# A nanobody against a pentatricopeptide repeat protein from Acer

## The starting design and its interface

The target is a pentatricopeptide repeat-containing protein from Acer, possibly a single domain of it. The binder is a 115-residue nanobody. All structures and effects here come from computational predictions assessed at the interface, and none is measured.

Target: MYAESGEAESARKVFSDLKRKDTMAWTSMIIGLAMHGHGEEALSTFKRMQEDATVSPDQITYIGVLCACSHVGLVEKGQRHFTEMINVYGIEPTIEHYGCMVDLLSRAGYFEEAERLFRKQQQL

Starting design: QVQLQESGGGLVQPGGSLRLSCAASGSISDFFAVGWYRQPPGKQREWVATILLLDYKEYADSVKGRFAISRDNAKNTVYLQMNDLKPEDTAVYYCNAGFARDESWGQGTQVTVSS

Co-folded model of the target and the binder:
């Protein structure tokens, strides 16, 4: 049984029915998918967002993207999106973005690396 | 405060190679991200390559396959190996070691590719 699928299915339906999707609509869907354990789908949704020339990811979008990477355990992809955020979209990382990277490294077993990043994050 | 010093720039013919070095005053292994950027004459500074904690590497499309970033933690240095250089690679090259608010930049090293 889909204990969480009822809420996720309703959100997917609402999202698919939108005639126009602005940055907030894409971001809300990505975050919702990531938070409800659908990290791979969140990343696929982000890819579709990037293909839409009328919108751009923002700081909040990338929190969802990095959270999705952390939950699925995609260290390399998470690092790629972190770099992309800065160098392609010009978005400065926040404490929340670094927190997502600490969580990603920790979940993937890179404990010394996560601790070093956490210590530096605490100095922000 | 980390201080960065770029070196290895110079004048080179098209098709040539150079290796840039970025030496850090602090431990380079403590930085989440270390990157190379360049500012071509009369243009805005642009990203070239980044290396992260786990040696994940990413490159701008314009340099993929020609440039390689690496680091040597024992020497506290990040390198940018530049092969098959083209006139459009002419720029001042900067390294940057960043955590959110305290980005550290070097003074830059000039790379000139001329026929």
């Amino acid at each position: 049984m889909y204990a969480e699928s009822g809420e996720a299915e309703s959100a997917r339906k609402v999202f698919s029915d939108l005639k126009r999707k602005d940055t907030m609509a894409w971001t809300s869907m990505i975050i919702g998918l990531a938070m409800h354990g659908h990290g791979e789908e969140a990343l696929s949704t982000f890819k579709r967002m990037q293909e839409d020339a009328t919108v751009s990811p923002d700081q909040i979008t990338y929190i969802g993207v990095l959270c999705a990477c952390s939950h699925v355990g995609l260290v390399e992809k998470g690092q790629r999106h972190f770099t992309e955020m800065i160098n392609v979209y010009g978005i400065e990382p926040t404490i929340e973005h670094y927190g997502c990277m600490v969580d990603l490294l920790s979940r993937a077993g890179y404990f010394e690396e996560a601790e070093r990043l956490f210590r530096k994050q605490q100095q922000l | 405060q980390v201080q960065l010093q770029e070196s290895g720039g110079g004048l080179v013919q098209p098709g040539g190679s150079l290796r840039l070095s970025c030496a850090a005053s602090g431990s380079i292994s403590d930085f989440f991200a270390v990157g190379w950027y360049r500012q071509p004459p009369g243009k805005q500074r642009e990203w070239v390559a980044t290396i992260l904690l786990l040696d994940y590497k990413e490159y701008a499309d314009s340099v993929k396959g020609r440039f390689a970033i690496s680091r040597d933690n024992a020497k506290n240095t990040v390198y940018l190996q530049m092969n098959d250089l083209k006139p459009e690679d002419t720029a001042v090259y900067y390294c940057n070691a960043g955590f959110a608010r305290d980005e550290s930049w070097g003074q830059g090293t000039q790379v000139t590719v001329s026929s």

Numbering runs sequentially along each chain, without an antibody scheme.

The nanobody sits on a mostly helical surface. In CDR1, its Phe32 rests against target Phe82, Met101 and Leu117. In CDR2, Leu52 lies on target Gln79, Leu54 on target Tyr110 and Glu113, and Tyr56 across target Glu76, Gln79 and Arg80. From the framework, Tyr37 hydrogen-bonds to target Asn87, which Trp47 also contacts.

A script chooses the edits. Each step modifies the reference, meaning the best design so far.

## CDR2 and the flanking loops

Step 1 makes L52P, Y56R and F99N, and the binding outlook is likely negative. In the reference, binder Leu52 and Tyr56 share target Gln79, while Phe99 in CDR3 grazes target Tyr98. The variant cannot be placed reliably. Proline may strain CDR2, and arginine may be repelled by target Arg80, but neither edit is isolated.

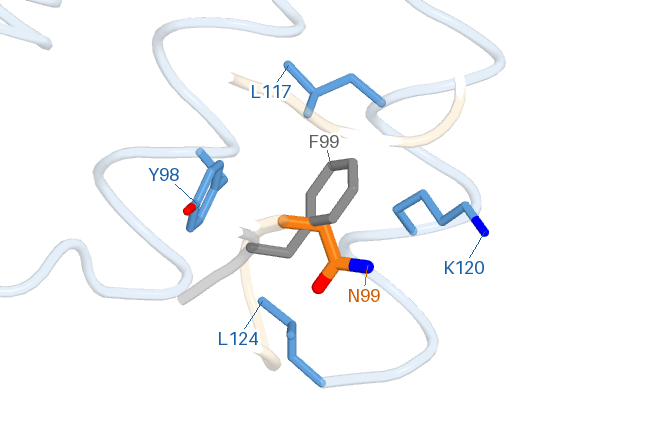
F99N in the variant laid onto the reference pose, with the old side chain gray, the new one orange, and target Tyr98, Leu117, Lys120 and Leu124 blue. In every panel, a dashed line is a polar contact in that particular model; the discussion ignores those that don't recur across predictions.

Step 2 places D30T, L53R and F99Q in the reference and is predicted to shift binding unfavorably. No dependable pose emerges. Binder Asp30 originally lies near target Arg116 and Lys120, and Leu53 also skims Arg116. Removing an acid and adding a base beside these positive residues could be costly.

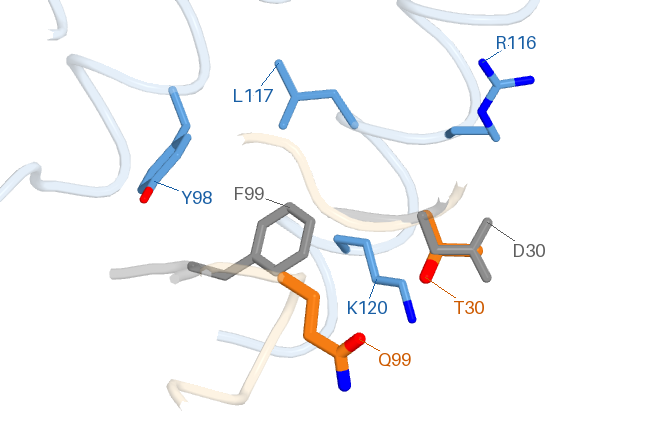
F99Q and D30T laid onto the reference pose, with target Tyr98, Arg116, Leu117 and Lys120.

Step 3, L53F alone, probably impairs binding. Binder Leu53 only brushes target Gln79, Leu105, Glu113 and Arg116, yet with phenylalanine the pose becomes uncertain. Light contact may not mean there is room for a rigid ring.

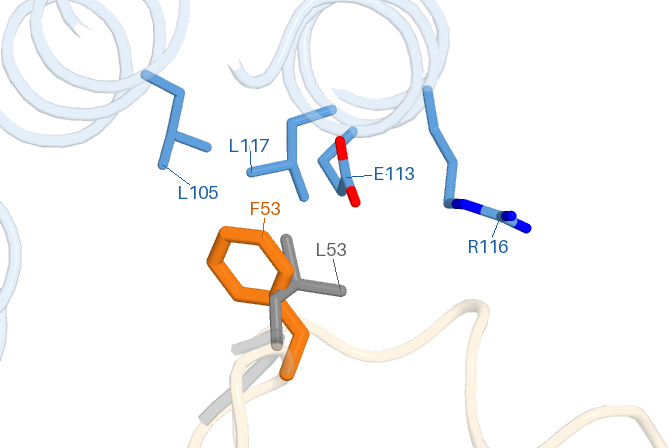
L53F with target Leu105, Glu113, Arg116 and Leu117.

Step 4 combines S29G, F99Y and A100Q, which should come out about level with the reference if tested. Binder Tyr99 settles against target Phe82, Ile86, Tyr98 and Lys120, while Gln100 loses alanine's faint contact with target Glu92 and Pro93. Gly29 grazes target Arg116 as serine does. The extra packing brings no net predicted gain, and the edits are not kept.

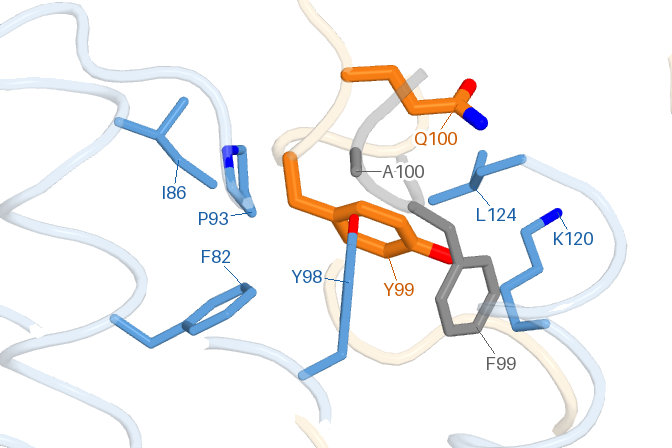
F99Y and A100Q, with the old binder laid onto the new pose near target Phe82, Ile86, Pro93, Tyr98 and Lys120.

Step 5 makes L52N, and the modelled interaction suffers. Binder Leu52 lies against target Gln79, whereas the asparagine variant has no trustworthy placement. Although glutamine has a polar tip, its stem offers nonpolar surface, which leucine seems well shaped to cover.

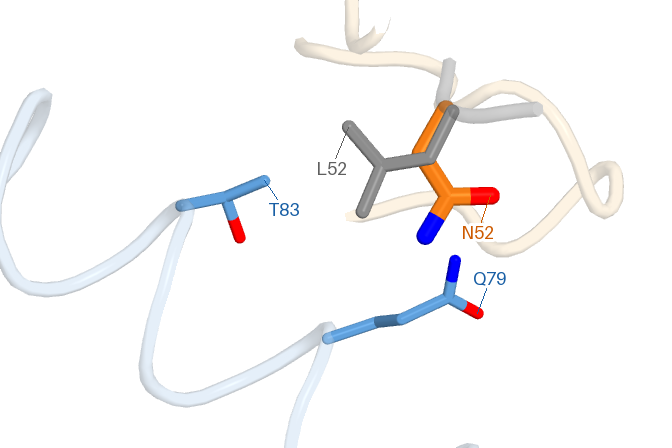
L52N with target Gln79 and Thr83.

Step 6 makes L52V, L53F and Y56I, and the reference is the better predicted binder of the two. The variant's position is unresolved. All these side chains remain hydrophobic, but valine shortens the reach toward target Gln79 and isoleucine replaces the flat ring over target Glu76 and Arg80. L53F, unfavorable alone, may account for the loss.

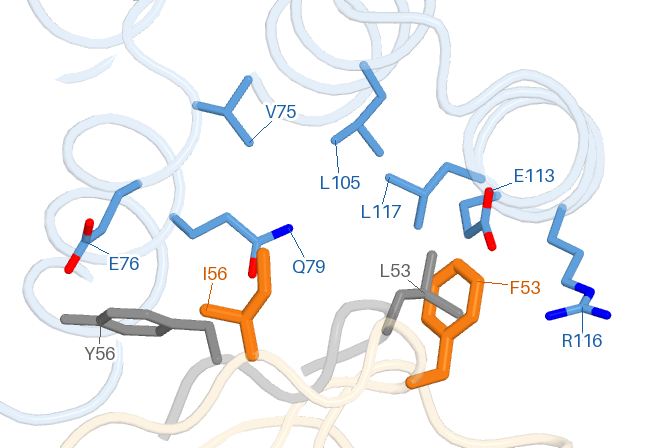
Y56I and L53F with target Glu76, Gln79, Leu105, Glu113 and Arg116.

## CDR3 and the aromatic contacts

Step 7 makes R101S in CDR3, with a likely negative binding outlook. Binder Arg101 has no persistent target contact, yet the serine variant lacks a reliable pose. The contacts do not explain this result.

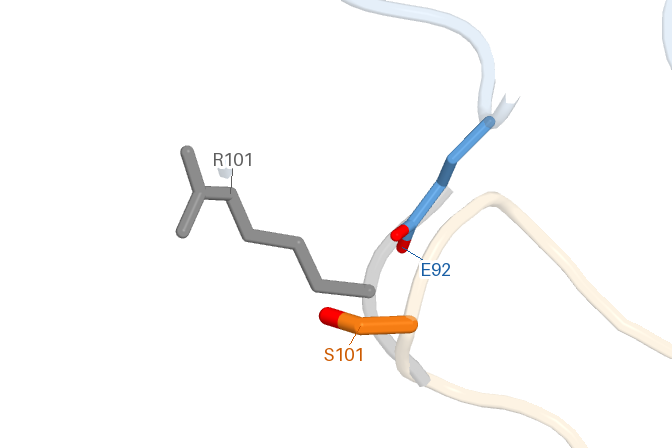
R101S with target Glu92.

Step 8 puts L52Y, L53N and Y56A into the reference, and predicted binding shifts unfavorably. No clear pose forms. Alanine cannot supply binder Tyr56's cover of target Glu76, Gln79 and Arg80, and positions 52 and 53 change shape and polarity at the same time, so the cause remains open.

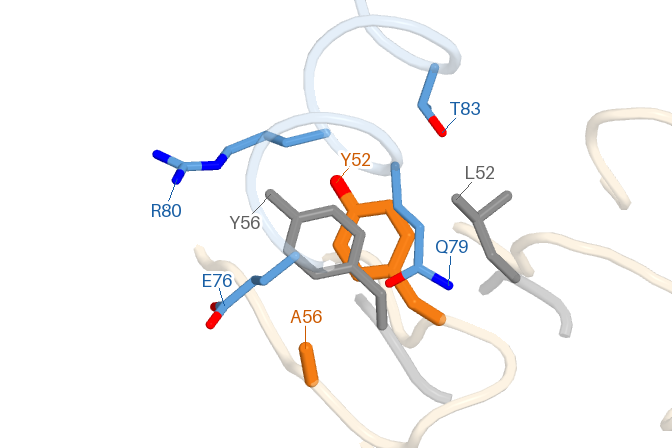
L52Y and Y56A with target Glu76, Gln79, Arg80 and Thr83.

Step 9, with F32Y, L53F and E103D, probably makes little difference to binding. The result is doubtful because the variant's pose is uncertain. Tyrosine retains the ring that binder Phe32 sets against target Phe82, Met101 and Leu117, and Glu103 in CDR3 has no lasting contact to lose. The contacts do not show why L53F is tolerated here, and the reference stays.

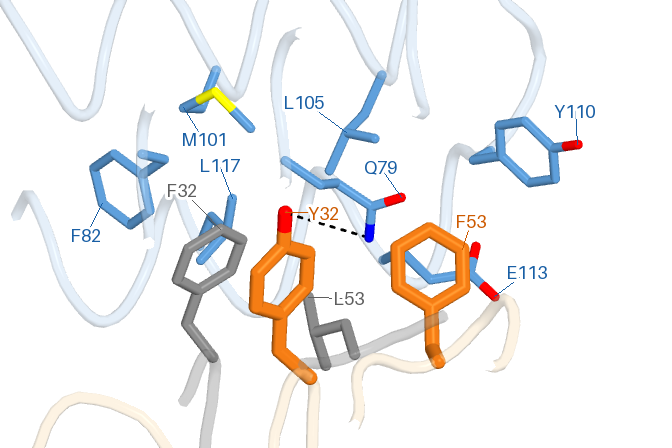
F32Y and L53F with target Phe82, Met101, Leu105, Glu113 and Leu117.

Step 10 makes S29A, F32T and L52D, which should come out behind the reference if tested. The variant has no settled placement. Binder Ser29 only skims target Arg116, so likelier causes are the loss of Phe32's ring from its hydrophobic patch and the charge replacing Leu52 beside target Gln79.

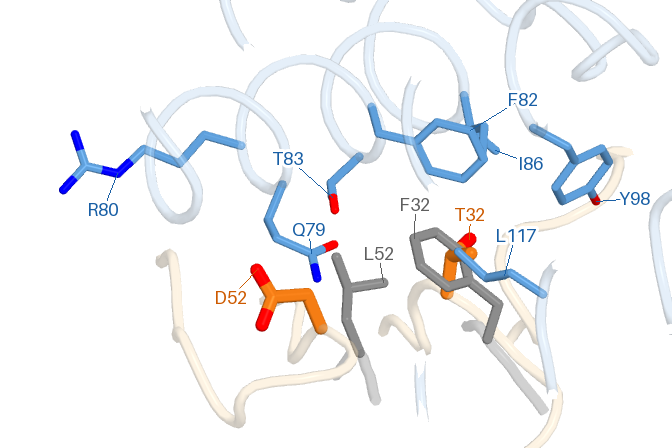
F32T and L52D with target Gln79, Phe82, Thr83, Tyr98 and Leu117.

## The loop bases and the central helical face

Step 11 makes T50S, G98Y and E103L, and the modelled interaction benefits greatly. Binder Gly98, at the base of CDR3, scarcely reaches target Tyr98. The new tyrosine lies against target Thr83 and Ile86, hydrogen-bonds to target Asn87, and makes a backbone hydrogen bond with target Tyr98. Binder Ser50 keeps a light touch on Asn87 but loses Thr83, and Leu103 has no stable contact.

The pose shifts too. Binder Phe31 meets target Arg116, the Leu53 backbone hydrogen-bonds to target Gln79, and Glu58 hydrogen-bonds to target Thr83, while Phe32 leaves its patch. Filling the space at position 98 is a plausible explanation, though no edit is isolated. All three are carried forward.

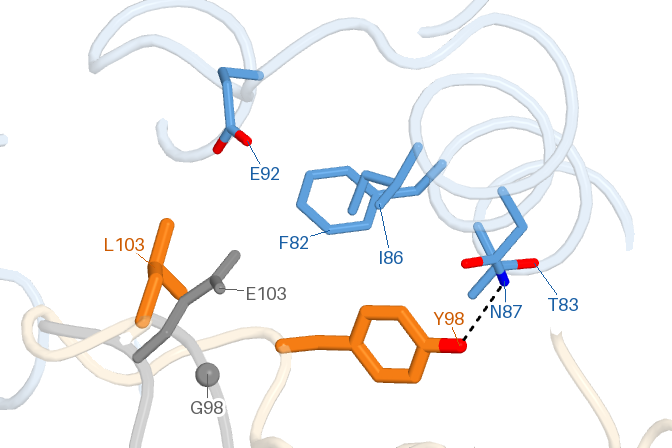
G98Y and E103L with target Phe82, Thr83, Ile86, Asn87 and Glu92.

Step 12 makes A33L, L52N and L53F, and the reference is by far the better predicted binder. The nanobody adopts a different pose. Its Leu33, replacing an alanine with no lasting contact, meets target Val102 and Asp103. Asn52 trades target Gln79 and Thr83 for faint contact with Cys67 and Asp103. Phe53 loses the backbone bond to Gln79 and rests on target Ile63, Glu96 and Cys100. The new contacts apparently cannot replace the old ones.

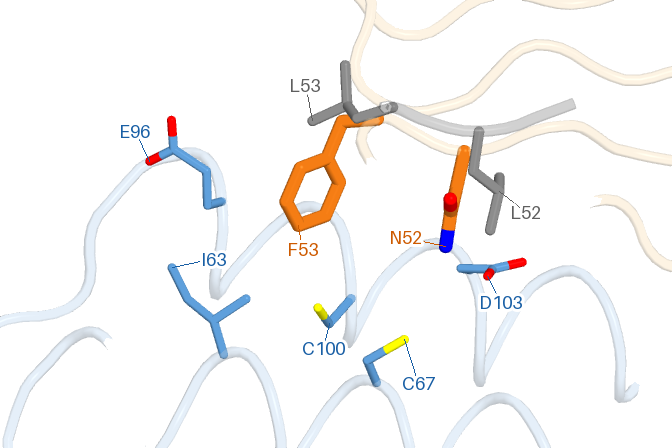
L53F and L52N, with the old binder laid onto the new pose near target Ile63, Cys67, Glu96, Cys100 and Asp103.

Step 13 makes L53T, Y98R and A100G, and the binding outlook is likely positive. Binder Arg98 gives up tyrosine's hydrogen bonds, but lies along target Ile86 and Pro93 and forms a salt bridge with target Glu92. Arginine suits a site that offers nonpolar surface beside an acid. Binder Gly100 makes a backbone hydrogen bond with target Tyr98, which alanine lacks, perhaps through greater flexibility. Thr53 exchanges the bond to target Gln79 for packing against target Leu105.

The pose shifts again. Binder Phe32 returns to target Phe82, Asp30 meets target Lys120, and Ser29 gains a backbone hydrogen bond with target Arg116. Binder Phe31 leaves Arg116, and Glu58 loses its salt bridge with target Arg80. The three edits share the credit and enter the reference.

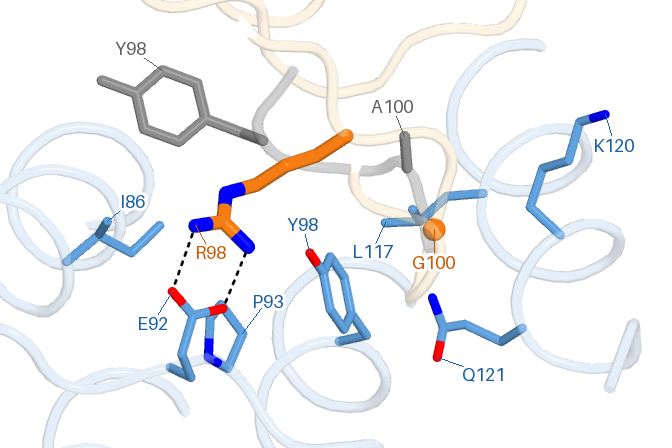
Y98R and A100G with target Ile86, Glu92, Pro93, Tyr98 and Lys120.

Step 14 places D30P, F32L and G100N in the reference, and predicted binding shifts sharply for the worse. The variant cannot be positioned with confidence. It removes binder Asp30 from target Lys120, the Phe32 ring from target Phe82, Tyr98, Met101 and Leu117, and the glycine whose backbone bonds to Tyr98. Any of these changes could matter.

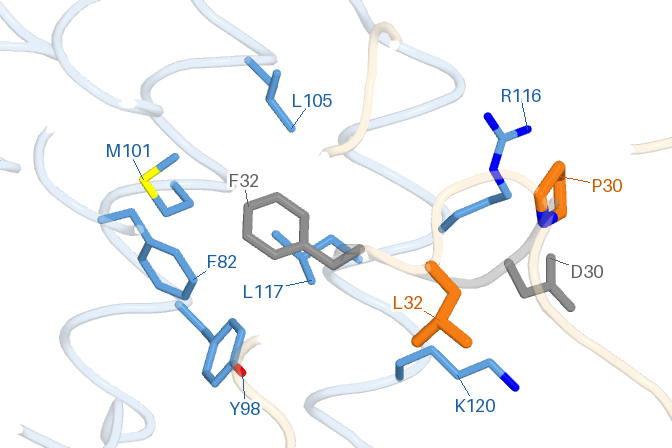
F32L and D30P laid onto the reference pose, with target Phe82, Tyr98, Met101, Leu117 and Lys120.

## The edge of CDR2 and the middle of CDR3

Step 15, E58N, probably makes no real difference to binding. Binder Glu58 rests on target Thr83, and asparagine hydrogen-bonds to it instead. Binder Ser50 gains a hydrogen bond to target Asn87 and Leu52 reaches Thr83, but Trp47 loses Thr83 and Thr53 loses target Leu105. The exchanges seem to cancel, and Glu58 stays.

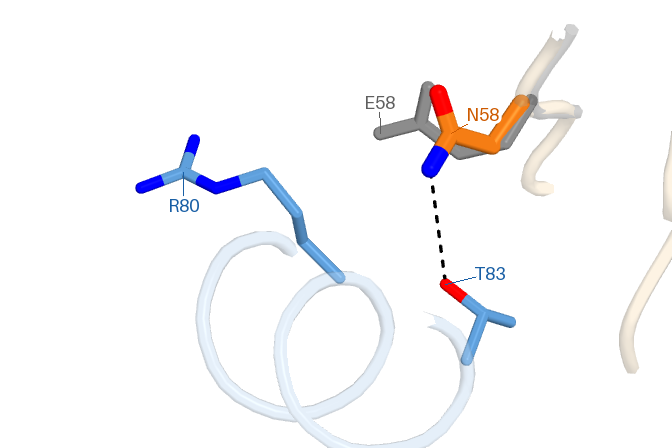
E58N with target Arg80 and Thr83.

Step 16 makes R101F, which should come out roughly level with the reference if tested. Binder Arg101 now lies against target Ile95, Tyr98 and Leu124. Phenylalanine keeps these and adds Thr94, suggesting that bulk matters more than charge here. Elsewhere, binder Tyr37 gains packing with target Asn87 while Asp30 loses target Lys120. Arginine is retained.

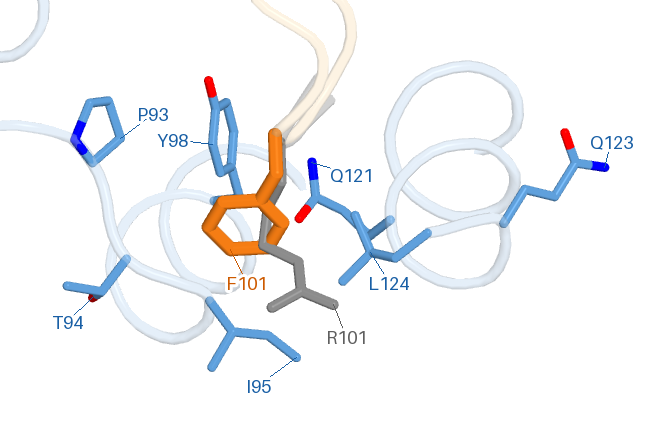
R101F with target Pro93, Thr94, Ile95, Tyr98 and Leu124.

Step 17 makes F99E, and the modelled interaction benefits. Binder Phe99 only grazes target Lys120, whereas glutamate lies along it and forms a salt bridge. Charge pairing is the likely reason, since the neutral replacements at this position gave no predicted gain, although they came with other edits on the starting design. F99E is kept.

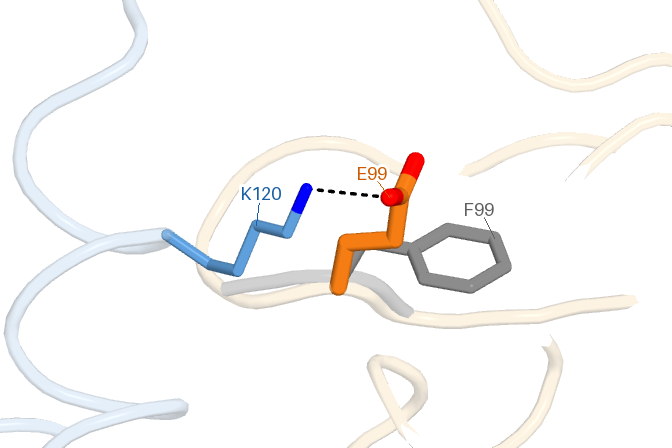
F99E with target Lys120.

## The resulting complex

The best design overall is the step 17 variant, which carries T50S, L53T, G98R, F99E, A100G and E103L relative to the start. It is predicted to bind far better than the starting design, and its modelled interface is confident.

Final design: QVQLQESGGGLVQPGGSLRLSCAASGSISDFFAVGWYRQPPGKQREWVASILTLDYKEYADSVKGRFAISRDNAKNTVYLQMNDLKPEDTAVYYCNAREGRDLSWGQGTQVTVSS

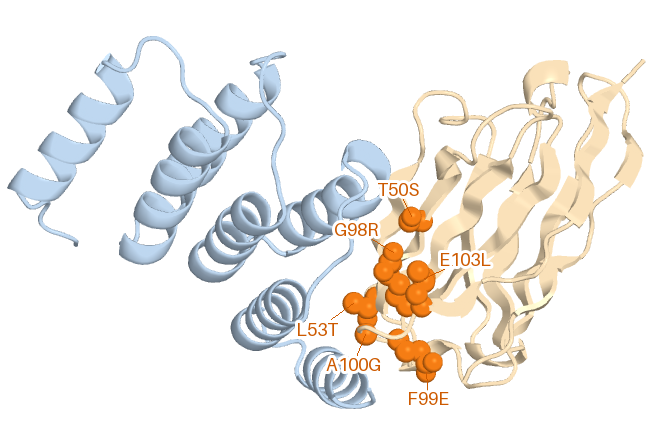
The whole final complex, with the target pale blue, the binder pale orange and the side chains that differ from the start as orange spheres.

## What this target wants

The predictions favor a hydrophobic center flanked by paired charges. At the center, binder Phe32 sets an aromatic ring against target Phe82, Tyr98, Met101 and Leu117. Around it, binder Arg98 pairs with target Glu92, while Asp30 and Glu99 pair with target Lys120. Gly100 brings the CDR3 backbone to target Tyr98, and position 101 appears to need a large side chain, with arginine and phenylalanine both serving.

In CDR2, the favored arrangement has Leu52 and Tyr56 over target Gln79, a compact Thr53 against target Leu105, and Leu54 on target Leu105, Tyr110 and Glu113. Binder position 58 accepts glutamate or asparagine. Framework Tyr37 and Trp47, never edited, contact target Asn87.

The predictions argue against replacing binder Leu52, shrinking position 101 to serine, or placing phenylalanine at 53. Removing the ring at 32 or 56, or the acid at 30, also looks risky, though those changes appear only in combination.